Interviewer: What chemical problem does this site on the DUF1127 domain-containing protein from Rhodobacterales pose?

Designer: Its largely helical surface mixes hydrophobic side chains with acids and arginines. A binder has to cover the greasy patches while leaving nearby charges either a partner or access to water.

Interviewer: The target sequence is: MAQVINFPSATTTSGFGHGLFSAIARAVADYRLFLRTLTELRALNDRELRDLGISRYSIREIAYDSVYGR

The starting nanobody is: QVQLQESGGGLEQAGDSLRLSCAASGLTGDVLLMGWFRQAPGKEREFVAYILGERGVPYYTNSVKGRFTISRDNAKNTVYLQMNSLKPEDTAVYYCARRDRSYSYNDDGSNFYWGQGTQVTVSS

Here is the predicted structure of the unmutated complex.
């Protein structure tokens, strides 16, 4: 019977590690921007929403698409 | 205080094309939206197209989908409206508008900016 305990000792910044941290940072920034956009659109009054062609019931979807679309 | 300068309006025939541009200058903040609205005589102002957010997602009113294209040049703080297949119904004063993001808990209408408008006339 053999039991091997391996500790990861990679401390070098590789393309895999750096790319992962950058992707996490971008995801956090995108989510914060989505929450901010959501708050800003919800603060618009009914006239402003009508002028923009936005239903109040669609605000979450529109905020999501503005950040994660395209 | 943001200043919006429109250009490109004019007189065209039905089926022709026209390109509007709008440059923002002054103390601009982060943009929430920027685009065009229009007002025909005797009608309320309606949106035509605008770009929402920094990623630049475009929105169009139904009557212009497939004919008009909005685009943005972030380096110049400028938005463009390419108006193809013009119809007499597109005749209106076209206003550029910009809303900056709010950085305060107080939301007032002072962060909505409007240009002076440019006339677009389409004859049949």
């Amino acid at each position: 019977m053999a039991q091997v305990i391996n500790f990861p000792s990679a401390t070098t910044t590789s393309g895999f590690g750096h790319g992962l941290f950058s992707a996490i940072a971008r995801a956090v920034a995108d989510y914060r921007l989505f929450l901010r956009t959501l708050t800003e659109l919800r603060a618009l009054n009914d006239r402003e929403l009508r002028d923009l062609g936005i239903s109040r019931y669609s605000i979450r979807e529109i905020a999501y698409d503005s950040v994660y679309g395209r | 205080q943001v200043q919006l300068q429109e250009s490109g309006g004019g007189l065209e025939q039905a089926g022709d094309s026209l390109r509007l541009s709008c440059a923002a200058s002054g103390l601009t903040g982060d943009v929430l939206l920027m685009g065009w609205f229009r007002q025909a005589p005797g009608k309320e102002r309606e949106f035509v197209a605008y770009i929402l957010g920094e990623r630049g997602v475009p929105y169009y009113t139904n009557s212009v989908k497939g004919r008009f294209t909005i685009s943005r040049d972030n380096a110049k703080n400028t938005v463009y409206l390419q108006m193809n297949s013009l119809k007499p119904e597109d005749t209106a004063v076209y206003y550029c508008a910009r809303r900056d993001r709010s950085y305060s808990y107080n939301d007032d209408g002072s962060n909505f900016y409007w240009g002076q408008g440019t006339q677009v006339t389409v004859s049949s």

How should we read the comparisons?

Designer: Every structure and verdict here is computed, with no measured affinity behind it. Each candidate is compared with the incumbent, the best design so far. Numbering is sequential along each chain, without an antibody scheme.

Interviewer: What does D100→Q do in the binder's CDR3?

Designer: It is predicted to be tolerated, leaving the starting design as incumbent. Neither side chain makes a lasting target contact. Elsewhere, binder R45 gains a salt bridge to target D51, while binder R55 loses its hydrogen bond to the backbone of target V67.

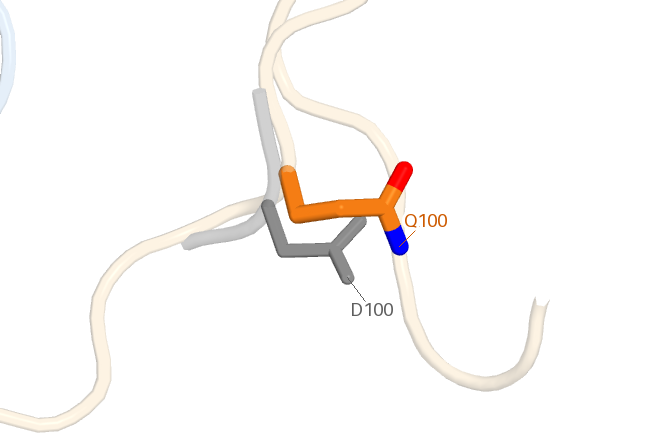
D100→Q, old side chain gray and new orange; target residues, blue in close-ups, are too distant to appear here. Throughout, dashed lines are the polar contacts of just the one model drawn; some don't hold up in repeat predictions, and the text doesn't count them.

Interviewer: And E54→L and V57→S in CDR2, with R101→Y in CDR3?

Designer: Computed binding goes up, and all three swaps are kept. L54 rests against target L33, which E54 only grazed. S57 preserves the contact with target S66 and adds a hydrogen bond to the backbone of target D65. Y101 gives up arginine's salt bridge to target E40, but lies along target R36, T37 and E40, still hydrogen-bonding to T37. Removing a positive charge beside R36 may help, though no swap can claim the gain alone.

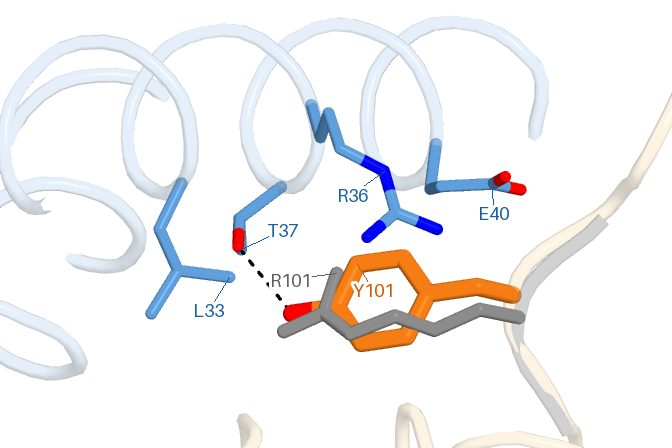
R101→Y beside target L33, R36, T37 and E40.

Interviewer: How about L33→A in CDR1, with D100→I and Y101→M?

Designer: That candidate comes out far behind in the prediction, with no reliable placement on the target. In the incumbent, binder L33 touches target L52 and Y101 hydrogen-bonds to target T37. Alanine's short reach and methionine's lack of a hydroxyl are both possible causes.

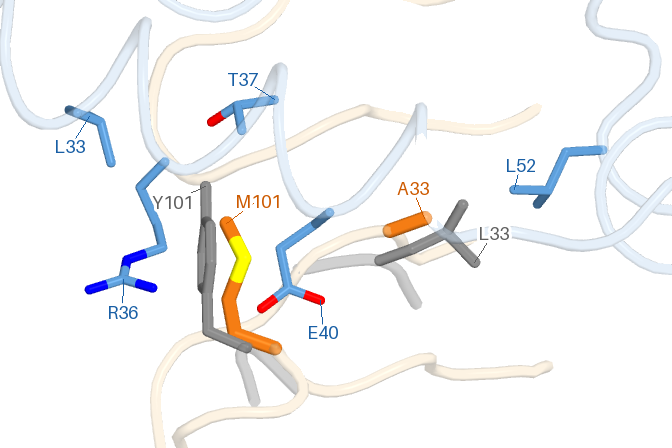
Y101→M and L33→A with target L33, R36, T37, E40 and L52.

Interviewer: What of R55→G in CDR2, with Y101→R and G109→S in CDR3?

Designer: Computed binding drops sharply, and the complex cannot be modelled with confidence. Glycine removes the side chain that paired with target D30 and reached target V67, while R101 could restore the repulsion with target R36. Binder G109 had no stable contact to lose.

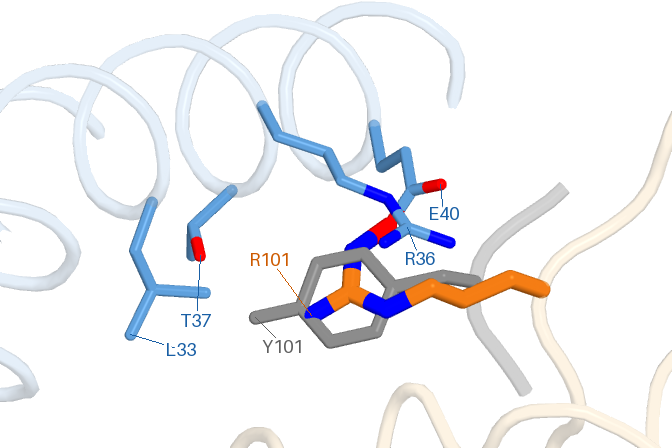
Y101→R near target L33, R36, T37 and E40.

Interviewer: And S102→H alone, in CDR3?

Designer: It is predicted to be advantageous and joins the incumbent. Serine already hydrogen-bonds to target E40 through both backbone and side chain. Histidine keeps those bonds and also leans against E40. That extra surface plausibly outweighs the loss of binder L52's contact with target S66 and binder S57's bond to target D65.

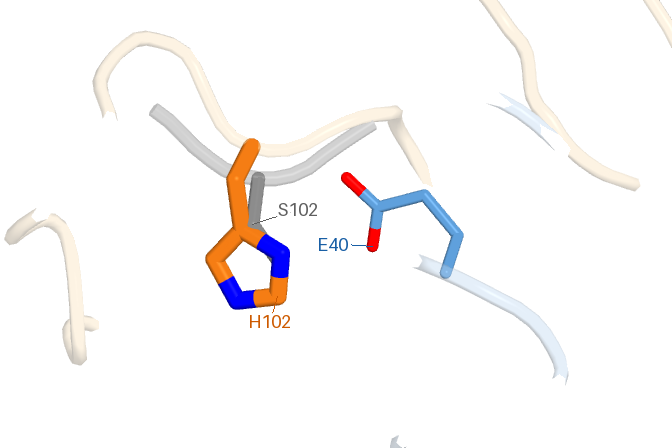
S102→H beside target E40.

Interviewer: What about R55→Y and Y59→F in CDR2, with R99→K in CDR3?

Designer: This candidate comes out ahead in the prediction and becomes the incumbent. Where R55 was hydrogen-bonding to the backbone of target V67, Y55 bonds to target D30 and settles against target L33 and V67. A ring with a polar tip seems suited to that mixed patch. F59, like the tyrosine before it, only brushes target I62. K99 stays against target L44 but lacks arginine's salt bridge to target E48, and framework F37 gains contact with target D51. The swaps share the credit.

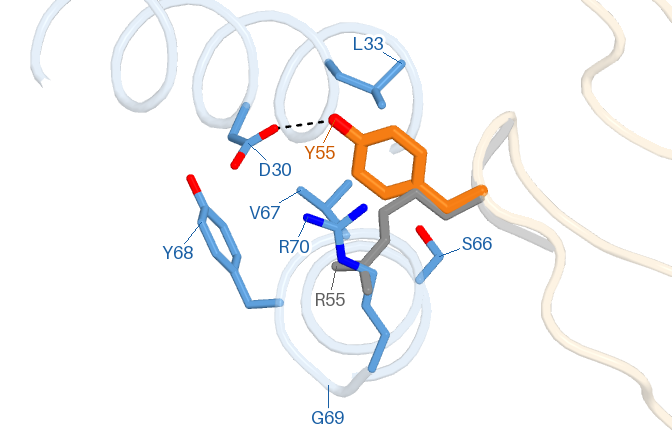
R55→Y among target residues including D30, L33, S66 and V67.

Interviewer: What happens with Y101→R by itself?

Designer: Computed binding goes down steeply. Arginine keeps the hydrogen bond to target T37 and forms a salt bridge with target E40, yet it abandons target L33 and puts a positive charge near target R36. Binder L54 also loses target L33, Y55 its bond to target D30, and F37 its contact with target D51. Apparently the salt bridge cannot repay the repulsion and lost packing.

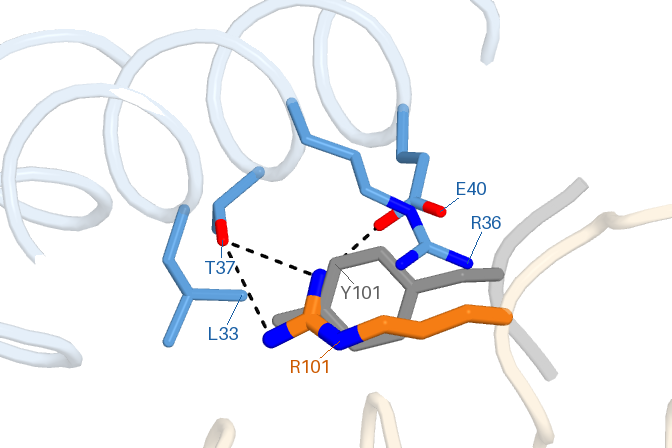
Y101→R with target L33, R36, T37 and E40.

Interviewer: And Y50→A, Y55→Q and S57→R, all in CDR2?

Designer: Together they are predicted to be severely damaging, and no trustworthy arrangement emerges. Y50 lay against target L52 and hydrogen-bonded to its backbone, while Y55 covered target L33 and V67. Losing both rings is a likely cause, although arginine also adds bulk where S57 only skimmed the target.

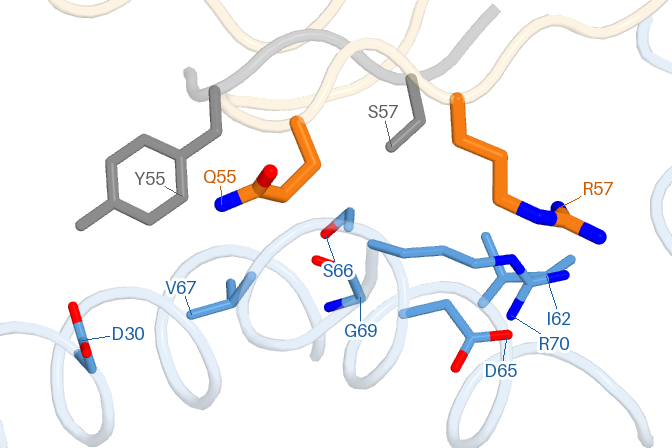
Y55→Q and S57→R near target residues including D30, D65, S66 and V67.

Interviewer: How do D30→Q and L33→T in CDR1 fare with S57→P?

Designer: They fall far behind in the prediction, leaving the binding geometry uncertain. Glutamine cannot reproduce binder D30's salt bridge with target R36, threonine offers target L52 less hydrophobic surface, and proline restricts the CDR2 backbone. Any of these could contribute.

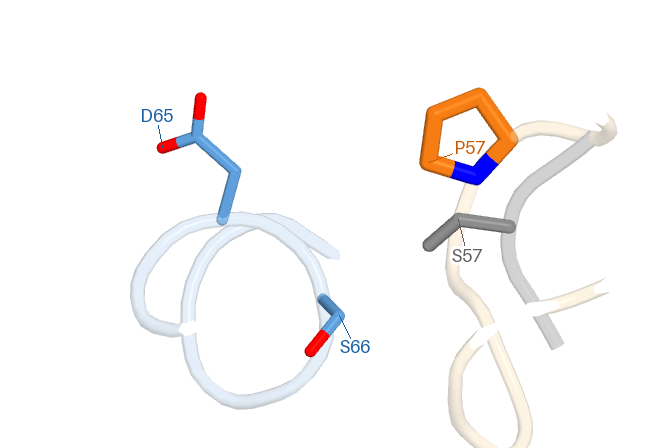
S57→P beside target D65 and S66.

Interviewer: What does D100→H do?

Designer: It sharply lowers computed binding, and the nanobody has no dependable placement. Binder D100 only grazes target E40, so the contacts do not explain this loss.

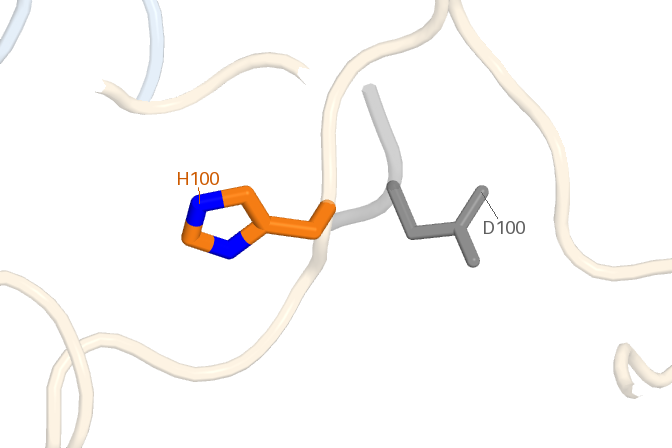
D100→H laid onto the incumbent's pose, with no target residue near enough to draw.

Interviewer: And L32→E in CDR1, with Y101→F and Y103→L in CDR3?

Designer: The prediction puts them far behind. E32 still touches target E40, but now sets acid against acid. F101 retains tyrosine's packing without its hydrogen bond to target T37, and L103 loses a faint contact with target R36. Binder K99 leaves target L44 for a salt bridge with E40, and packing on target D51 and L41 is lost too. Repulsion and the missing hydroxyl are plausible causes, but neither is isolated.

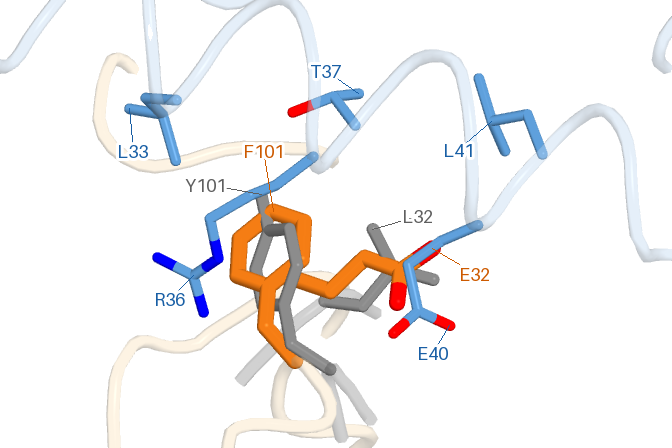
Y101→F and L32→E with target L33, R36, T37, E40 and L41.

Interviewer: What about the opposite charge, L32→K?

Designer: That swap is predicted to be highly damaging, with no credible model of the complex. Leucine was resting on target E40, and a complementary charge fails to replace it. The position may need nonpolar packing, since glutamate has a hydrocarbon stem as well as a charged tip.

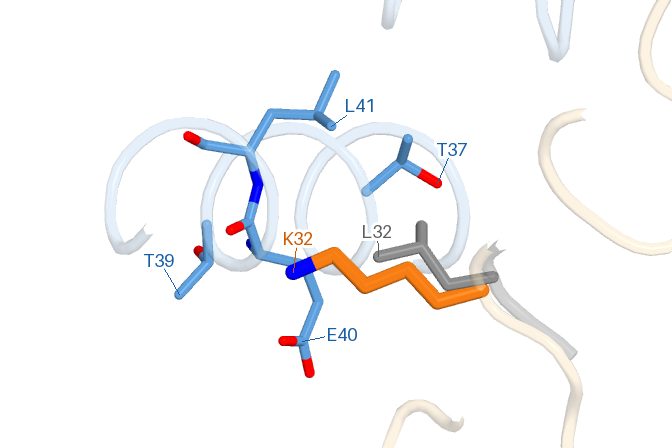
L32→K laid onto the incumbent's pose, near target T37, T39, E40 and L41.

Interviewer: How about Y50→F, Y55→R and S57→M?

Designer: Computed binding goes down, so the incumbent stays. F50 still touches target L52 but cannot hydrogen-bond to its backbone. R55 forms a salt bridge with target D30 and keeps target V67, while giving up target L33. M57 makes fuller contact with target D65 and S66, evidently without making up the difference.

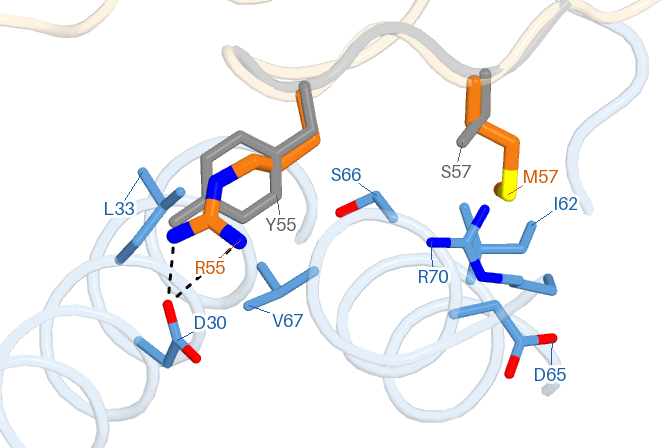
Y55→R and S57→M near target residues including D30, L33, D65, S66 and V67.

Interviewer: And L32→V, Y50→P and Y103→D?

Designer: This candidate trails by a wide margin in the prediction, and its contacts cannot be assigned reliably. Valine shortens the side chain facing target E40, while proline removes the ring and hydroxyl at target L52 and may distort the strand. Y103 had only brushed target R36. Their separate effects are unknown.

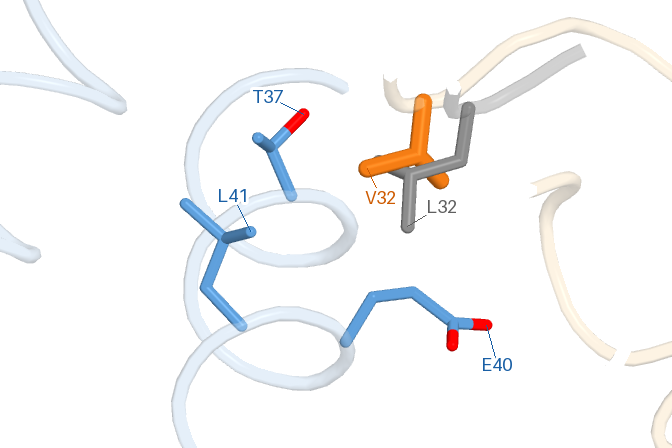
L32→V beside target T37, E40 and L41.

Interviewer: What does Y50→F do alone?

Designer: Computed binding falls heavily. The ring stays against target L52 and even reaches target I54, but the hydrogen bond to the L52 backbone is gone. That points to the hydroxyl, perhaps because a covered backbone group needs a polar partner. The loss is milder when Y55→R and S57→M accompany this swap, so its cost seems to depend on its surroundings.

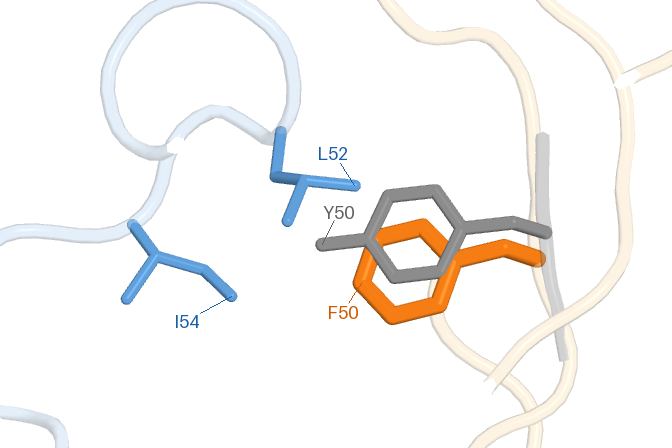
Y50→F beside target L52 and I54.

Interviewer: And Y101→P?

Designer: It is predicted to be very damaging. Tyrosine spanned target L33, R36, T37 and E40, whereas proline scarcely reaches E40. The interface also shifts: binder L32 meets target L33 and R36, binder L33 trades target L52 for L44, and Y50 loses its backbone hydrogen bond. Y101 may therefore help position the other loops.

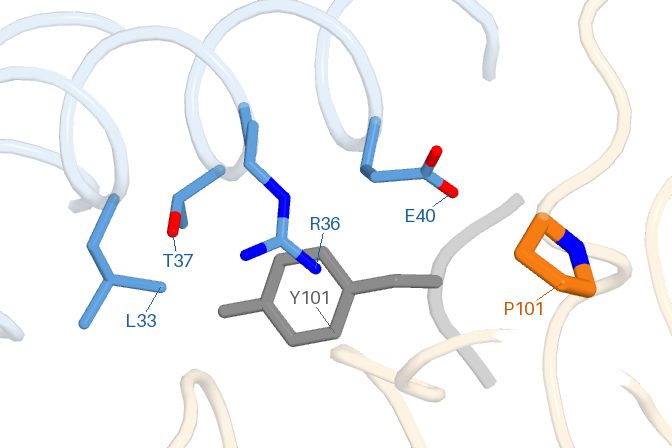
Y101→P with target L33, R36, T37 and E40.

Interviewer: Which design is best overall?

Designer: The one carrying E54→L, R55→Y, V57→S, Y59→F, R99→K, R101→Y and S102→H. It comes out far ahead of the start in the prediction, with moderate confidence in its interface.

Its sequence is: QVQLQESGGGLEQAGDSLRLSCAASGLTGDVLLMGWFRQAPGKEREFVAYILGLYGSPFYTNSVKGRFTISRDNAKNTVYLQMNSLKPEDTAVYYCARKDYHYSYNDDGSNFYWGQGTQVTVSS

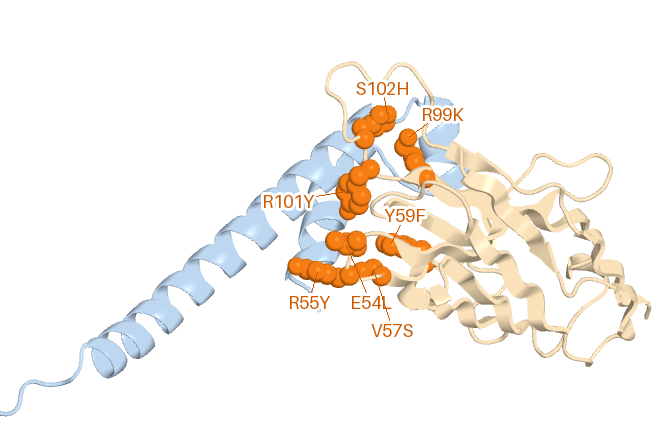
The final complex, target pale blue and binder pale orange, with side chains that differ from the start as orange spheres.

Interviewer: So what does this target want from a binder?

Designer: The predictions favor side chains that pack and hydrogen-bond at once. Single swaps support binder Y50 at target L52, Y101 along the helix around target T37, and H102 at target E40, with nonpolar L32 against that same glutamate. Binder L54 on target L33 and Y55 between target D30, L33 and V67 also look favorable, though their evidence comes from combined swaps. Binder L33, F37 and F47 supply hydrophobic cover around target L52.

The predictions disfavor arginine or proline at binder position 101, lysine and possibly glutamate at 32, histidine at 100, and removal of the Y50 hydroxyl. On this surface, a nearby opposite charge is too little reason to give up a neutral side chain that already fits.